Sequence variants of a minibinder against glutamyl-tRNA(Gln) amidotransferase subunit E

The starting design was a 65-residue minibinder whose two helices lay against a largely helical face of its target, bacterial glutamyl-tRNA(Gln) amidotransferase subunit E.

Target sequence, possibly a single domain of the protein: MSLKEQLNEDLKTAMREKNVVKRDSIRAINTMIKQIEVDERRVLDDAEVIKLIQRGIKQREEAIAQYSAASRDDLVQKEQEQVDVFMLYLPKQLTNEELESGMKEVISEVGATTMKDMGKVMGVASKKFAGVADGKRINEMVKKLLA

Starting binder sequence: SEERFRAIKQRLAELEVQLDAIIYEMLAAIQASGLSEEEKYRREDELLREFDEVVAEINRLAAAA

This is the structural model for those sequences.
């Protein structure tokens, strides 16, 4: 079953269960998918859907920061609830220990020793950890290990 | 053609509205209607079937674009 098929089945389950948060979150994902598929005249595969969900999470985390600064905790909670639903459809995220171990392998593989090598490491790491660690976590880990 | 592409986008927008109407009826209109629990369950089954049909049409149109 593709990720798009799973999202559709889960949307129907959320409708039956009257789970407003899950319903609205999945509906938003499906709308984003169809908008891209129509505008770009192509069908997204699971990897592309995962990237789209990750982008949606990042946008919501940015909104959370703004709402928190405005003391709108009601809106923060709503956004966080949607992030929690989006996370269900991502592959298991690496723990910090797993990311650190994998990043040490990348650094060794490319022969990186200093911050001058940051670009080389990021190029390889972004591909290797796509879908299982967001770019901010990857960047921060590279900085930590090359420092 | 450009006219065909515009017609597909317009039809997709209409189908998205139909999905929202189905979702609204599942949650709000049936609860407000005074139907028995058995009648609500049968109506929900009909709405979920309609949901599947609309989603299938959306997928066909998106693939044709």

Binder residues Ile23, Met26 and Phe51 gathered around target Met15. Nearby, the binder's Glu16, Asp20, Glu44, Asp45 and Asp52 formed salt bridges with a basic rim made of target Lys12, Arg16, Lys18 and Arg27. At the other end of the interface, binder Phe5, Lys9 and Leu12 rested on target Val38.

Nothing here was assayed: the structures were predicted, and each outcome came from a computed assessment of the interface. Each mutant was compared with the parent, meaning the best design up to that point.

1. D52E lengthened a binder aspartate that lay against target Lys12 and formed a salt bridge with it. The mutant ranked lower and was set aside. It could not be placed reliably on the target, so its contacts were unknown. Since the charge was unchanged, the shorter side chain probably suited this site better.

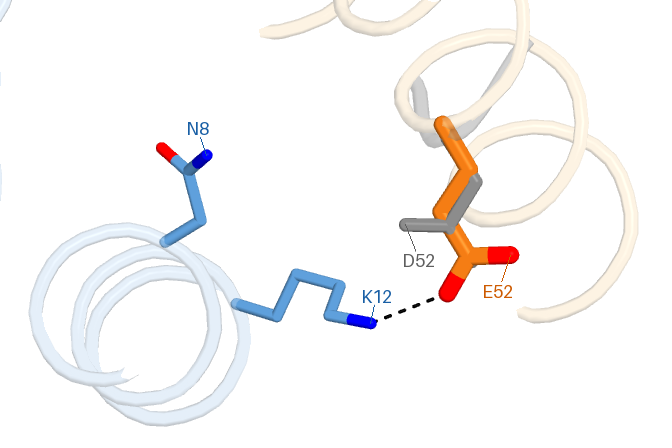
D52E beside target Asn8 and Lys12, with the old side chain in gray, the new one in orange and target residues in blue. Only one of the repeated predictions is pictured each time, with dashes for its possible hydrogen bonds; some don't hold up in repeat predictions, and the text doesn't count them.

2. E44Y put a tyrosine in place of the binder glutamate that bridged to target Arg16 and Lys18. The mutation was predicted to be deleterious, and the parent stayed. No dependable binding geometry emerged, but a neutral ring would plausibly be a poor substitute for a carboxylate between two positive charges.

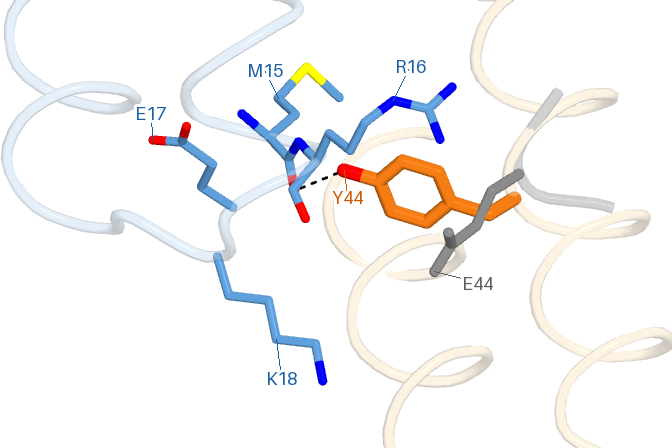
E44Y with target Met15, Arg16, Glu17 and Lys18.

3. I22T and L27F altered the binder's first helix, where Ile22 grazed target Met15 and Leu27 leaned on target Lys18 and Arg23. The pair gave a predicted gain and became the parent. Thr22 had no lasting contact, while Phe27 settled against target Met15 and Arg16. Binder Tyr24 now met target Met15 and Arg27, and binder Gln31 hydrogen-bonded to the Met15 backbone. In exchange, binder Lys9 and Glu16 lost salt bridges and Ile23 left target Met15. The larger ring may have reorganized the packing around that methionine, though neither mutation was tested alone.

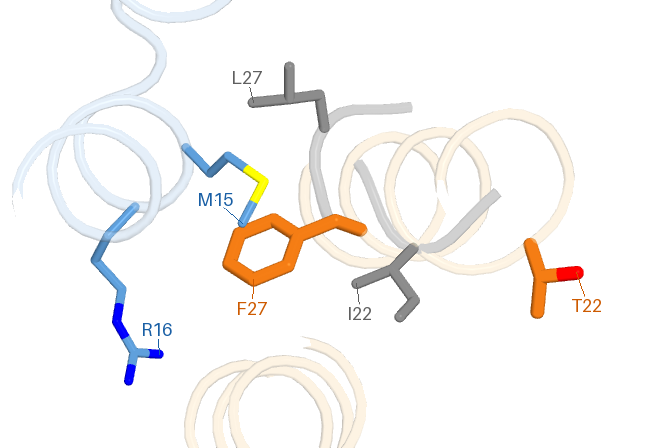
L27F and I22T near target Met15 and Arg16, with the old binder superimposed on the new pose.

4. A65M extended the binder's last residue, an alanine that only brushed target Arg41. This single mutation was expected to enhance affinity greatly and was carried forward. Met65 lay against target Val38, suggesting that a long, flexible, nonpolar side chain could cover a hydrophobic spot beyond alanine's reach.

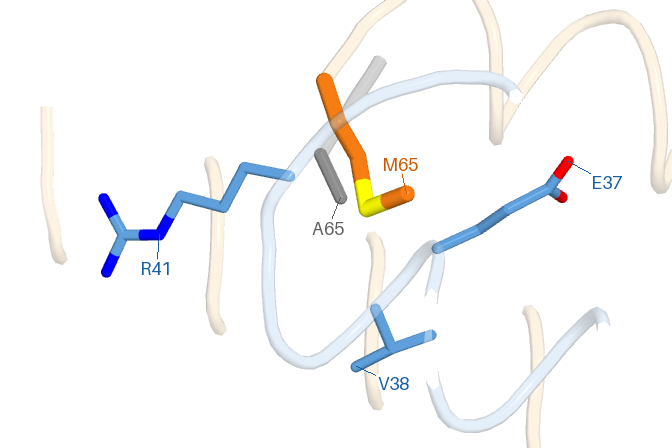
A65M with target Glu37, Val38 and Arg41.

5. E2D and E44F changed two binder glutamates: Glu2 paired with target Arg41, and Glu44 lay along target Arg16 in a salt bridge. The result was a predicted loss, and neither was kept. Asp2 hardly reached Arg41, and Phe44 found no stable partner. Binder Glu16 switched from target Lys34 to Arg27, while binder Ile23 gained packing and Tyr24 lost some. Either broken salt bridge at the mutated sites could have mattered, although mutant 2 also pointed to a preference for an acid at position 44.

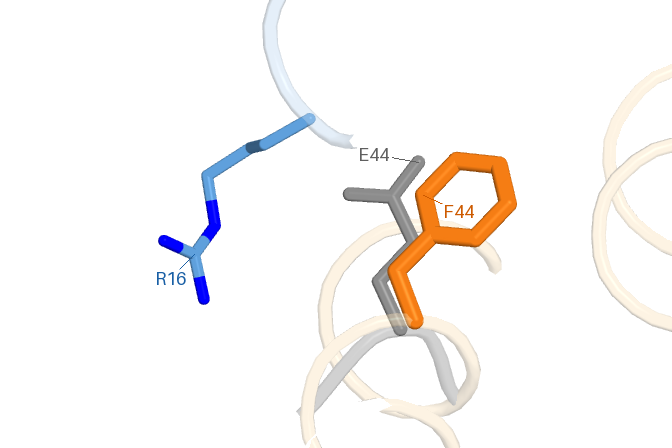
E44F next to target Arg16.

6. M26R and A28P replaced two binder residues that had no persistent contact with the target in the parent. The mutant ranked higher and became the new parent. Arg26 remained unengaged, and Pro28 only skimmed target Arg23. Elsewhere, binder Glu16 traded target Lys34 for Arg27, binder Ile23 packed against target Met15 and Arg23, and binder Tyr24 left target Leu11. The first helix may have seated differently, but similar shifts had appeared in mutant 5, so the contacts did not fully explain the gain.

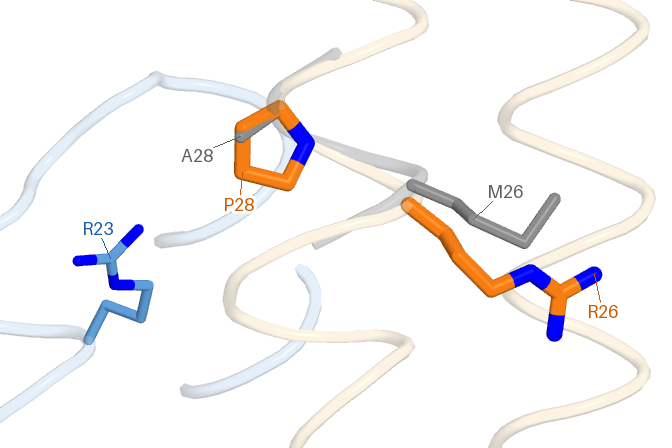
A28P and M26R, shown with target Arg23.

7. I23Y and F27L changed two binder residues flanking target Met15. Ile23 also touched target Arg23, and Phe27 also touched target Arg16. Together they were predicted to diminish binding sharply and were dropped. Tyr23 contacted target Leu11, Met15 and Arg27, Leu27 retained only Met15, and binder Glu16 lost its salt bridge to Arg27. The bulky tyrosine may have disturbed the packing and charge pairing there, though its effect could not be separated from that of removing the ring at 27.

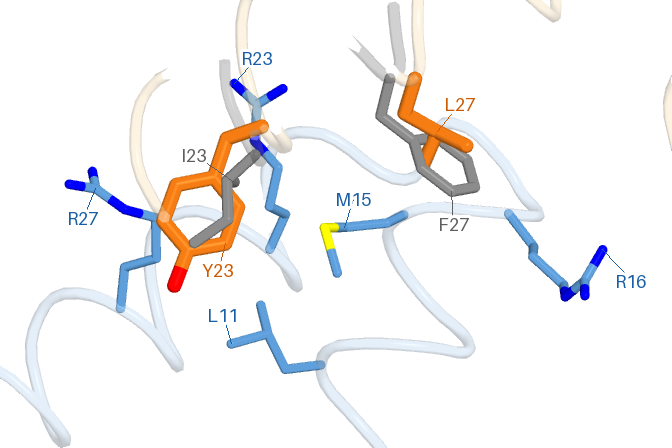
I23Y and F27L among target Leu11, Met15, Arg16, Arg23 and Arg27.

8. Y41R and F51M removed two binder rings, Tyr41 from against target Arg16 and Phe51 from against target Leu11, Lys12 and Met15. The combination was predicted to be neutral, so the parent was retained. Arg41 brought a positive charge close to Arg16, Met51 kept Leu11 and Met15, and binder Leu19 gained contact with target Arg27. Methionine apparently supplied enough nonpolar surface, and the like charges carried no evident net cost.

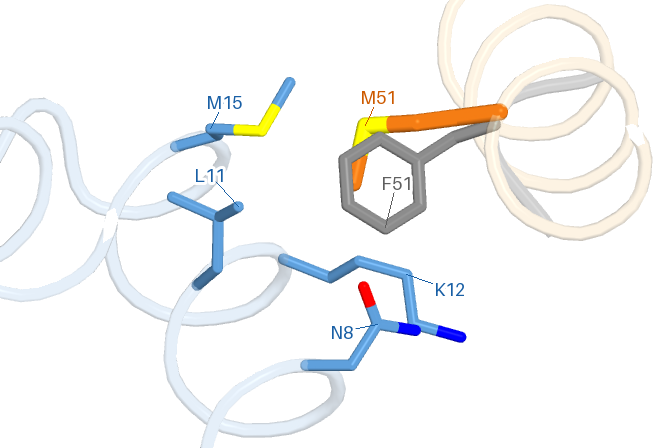
F51M with target Asn8, Leu11, Lys12 and Met15.

9. P28A and Q31N were made toward the end of the binder's first helix. Pro28 had lightly touched target Arg23, while Gln31 had hydrogen-bonded to the backbone of target Met15 and Arg16 and rested on Lys18. The mutations were expected to reduce affinity and were not adopted. Ala28 made no regular contact, and Asn31 kept Lys18 but lost the hydrogen bonds, although binder Tyr41 gained a backbone hydrogen bond with target Arg16. The cause could have been the shorter amide, the loss of a helix shape set by proline, or both.

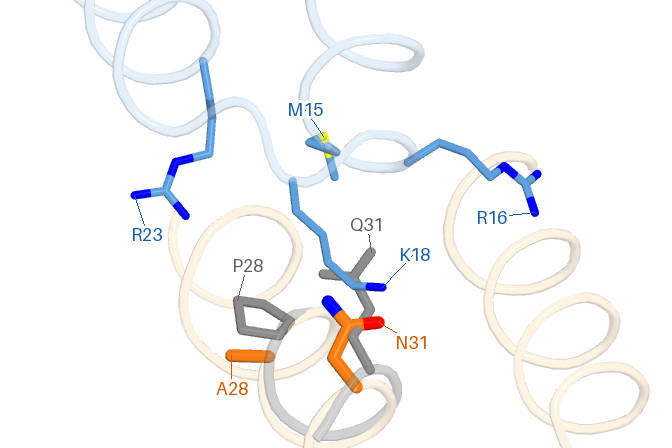
Q31N and P28A with target Met15, Arg16, Lys18 and Arg23.

10. D20P and L48F replaced binder Asp20, a salt-bridge partner of target Arg27, and binder Leu48, which lay across target Lys12 and Arg16. This mutant ranked far lower, leaving the parent in place. Pro20 scarcely met Arg27, and binder Glu16 also lost its bridge to that arginine. Phe48 kept leucine's contacts and added target Met15, while binder Ile23 and Asp52 lost some packing. Stripping Arg27 of its acidic partners and putting proline well inside a helix were likely costs, but crowding by Phe48 could not be excluded.

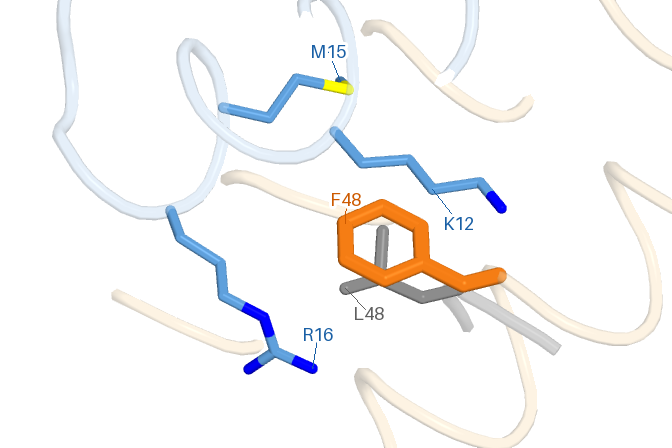
L48F beside target Lys12, Met15 and Arg16.

11. F27K and Q31R substituted binder Phe27, which covered target Met15 and Arg16, and binder Gln31, which bonded to their backbone and touched target Lys18. A large predicted loss followed, and both were discarded. The modelled placement was too uncertain to read contacts from. Two added positive charges were plausibly repelled by target Arg16 and Lys18, and lysine would also offer Met15 a poorer nonpolar partner.

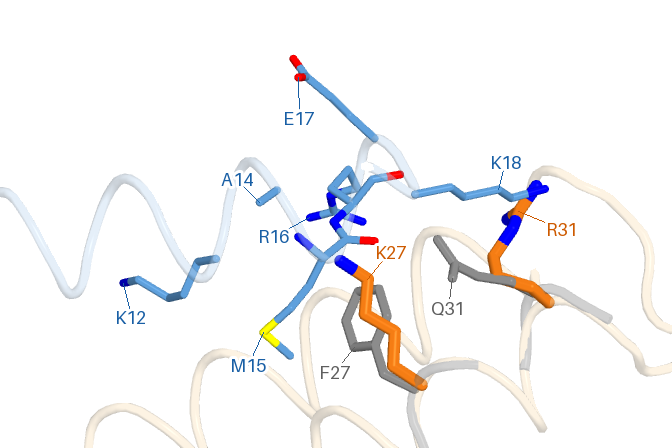
Q31R and F27K overlaid on the earlier design's pose, with target Lys12, Ala14, Met15, Arg16, Glu17 and Lys18.

12. Y41E and F51M again replaced binder Tyr41, next to target Arg16, and binder Phe51, on target Leu11, Lys12 and Met15. The mutant ranked about level with the parent, which stayed. Glu41 formed no lasting contact, and Met51 once more held Leu11 and Met15. With opposite charges faring alike here and in mutant 8, position 41 appeared peripheral.

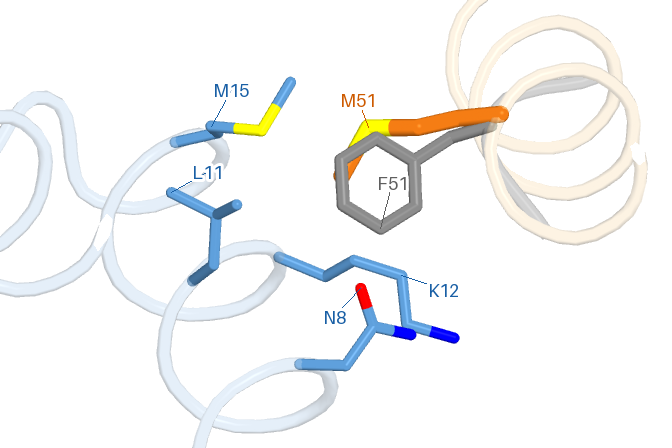
F51M, shown against target Asn8, Leu11, Lys12 and Met15.

13. D45I and L48P fell in the binder's second helix, where Asp45 formed a salt bridge with target Arg16 and Leu48 packed against target Lys12 and Arg16. They were predicted to be strongly deleterious and were not carried forward. Ile45 had no consistent partner and Pro48 made only glancing contact, while binder Phe51 and Val55 picked up target Asn8. A lost charge pair, thinner packing and a helix distorted by proline may all have contributed.

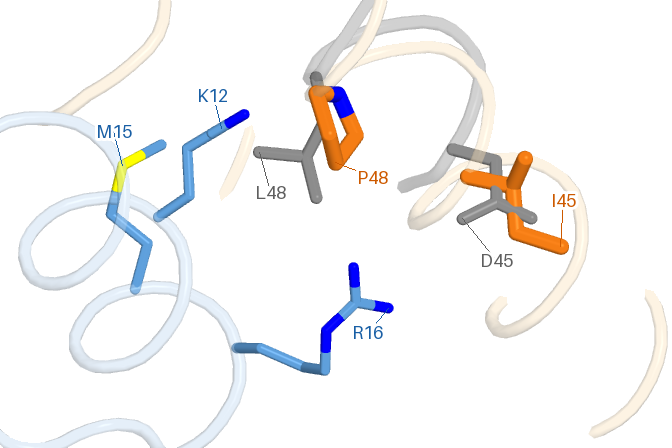
L48P and D45I with target Lys12, Met15 and Arg16.

14. F27M and Q31P exchanged the binder's ring on target Met15 and Arg16 and the glutamine that hydrogen-bonded to their backbone beside target Lys18. Predicted binding was essentially unchanged, and the parent was kept. Met27 contacted Met15, and Pro31 contacted Lys18 without the hydrogen bonds. Binder Glu44 gained a salt bridge to target Lys18, and binder Ile23 reached target Arg27. These additions may have compensated; in any case, neither the ring nor the hydrogen bonds seemed indispensable.

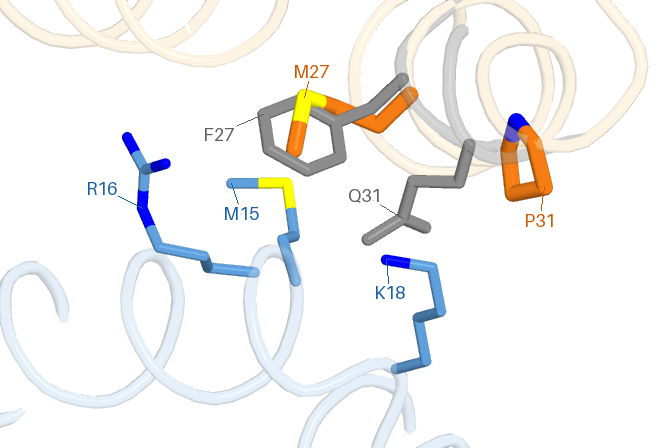
Q31P and F27M near target Met15, Arg16 and Lys18.

15. L19V and A63M changed binder residues that only just reached the target, Leu19 at Arg27 and Ala63 at Val43. There was no clear predicted gain or loss, so the parent stood. Both new side chains remained marginal, and binder Val55 gained contact with target Asn8. These positions probably lay too near the edge of the interface to matter much.

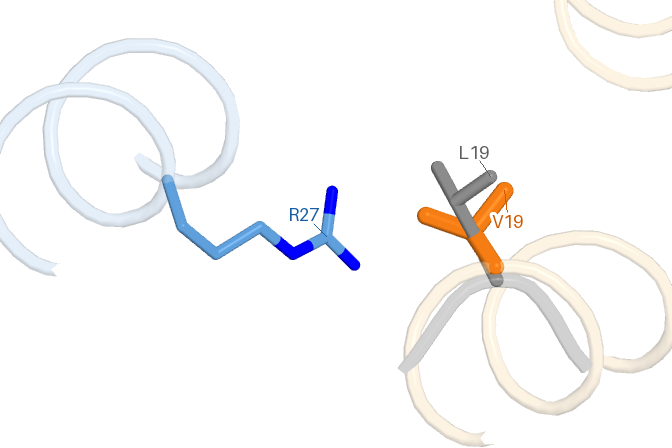
L19V next to target Arg27.

16. F5W and A62I enlarged binder Phe5, which rested on target Arg41, and binder Ala62, which faintly touched target Lys34, Glu37 and Val43. The pair was predicted to be neutral and was not kept. Trp5 added target Val38, and Ile62 packed against Lys34 and Glu37. The contacts did not explain why this extra packing brought no benefit.

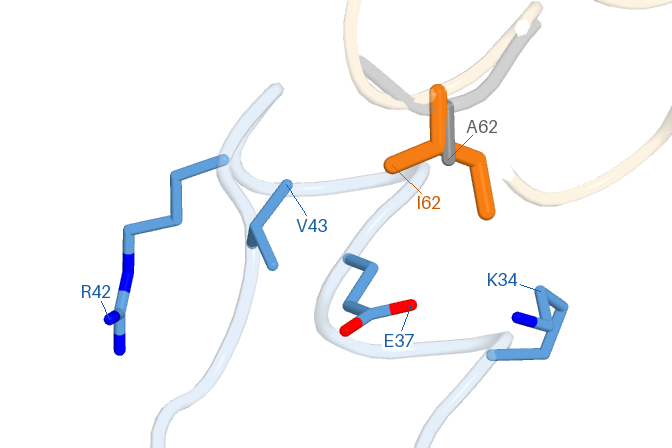
A62I with target Lys34, Glu37, Arg42 and Val43.

The best design overall was mutant 6, carrying I22T, M26R, L27F, A28P and A65M. It ranked far higher than the start, and its interface was predicted with confidence.

Final binder sequence: SEERFRAIKQRLAELEVQLDATIYERFPAIQASGLSEEEKYRREDELLREFDEVVAEINRLAAAM

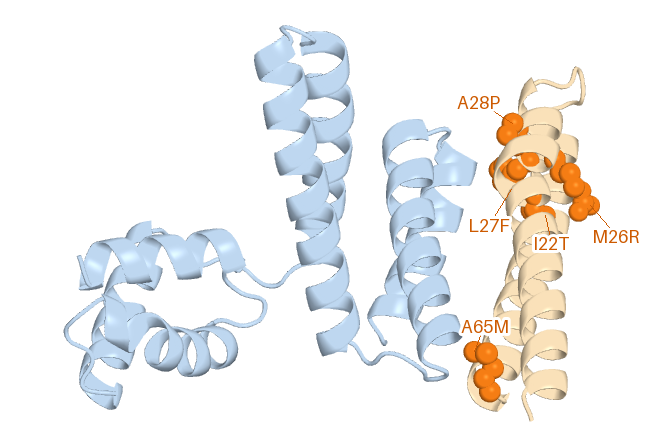
The whole final complex, with the target in pale blue, the binder in pale orange and side chains that differ from the start as orange spheres.

Overall, the predictions favored a binder that covered target Met15 with nonpolar side chains and met the surrounding basic residues with acids. Binder Ile23, Phe27 and Phe51 formed that cover, flanked by Tyr24 and Leu48, and methionine was tolerated at 27 and 51 in paired mutations. Binder Glu16 and Asp20 paired with target Arg27, Glu44 and Asp45 with target Arg16, and Asp52 with target Lys12. Single mutations supported glutamate over tyrosine at 44, aspartate over glutamate at 52 and, most strongly, methionine over alanine at 65, where it reached target Val38.

The predictions disfavored aromatic residues at binder position 44. On the evidence of paired mutations only, they also disfavored tyrosine at 23, positive charges at 27 and 31, and removal of the acids at 20 or 45. Proline was accommodated at 28 and 31, late in the first helix, but accompanied large predicted losses at 20 and 48, where the favored design kept an acid and a leucine against the target's basic rim.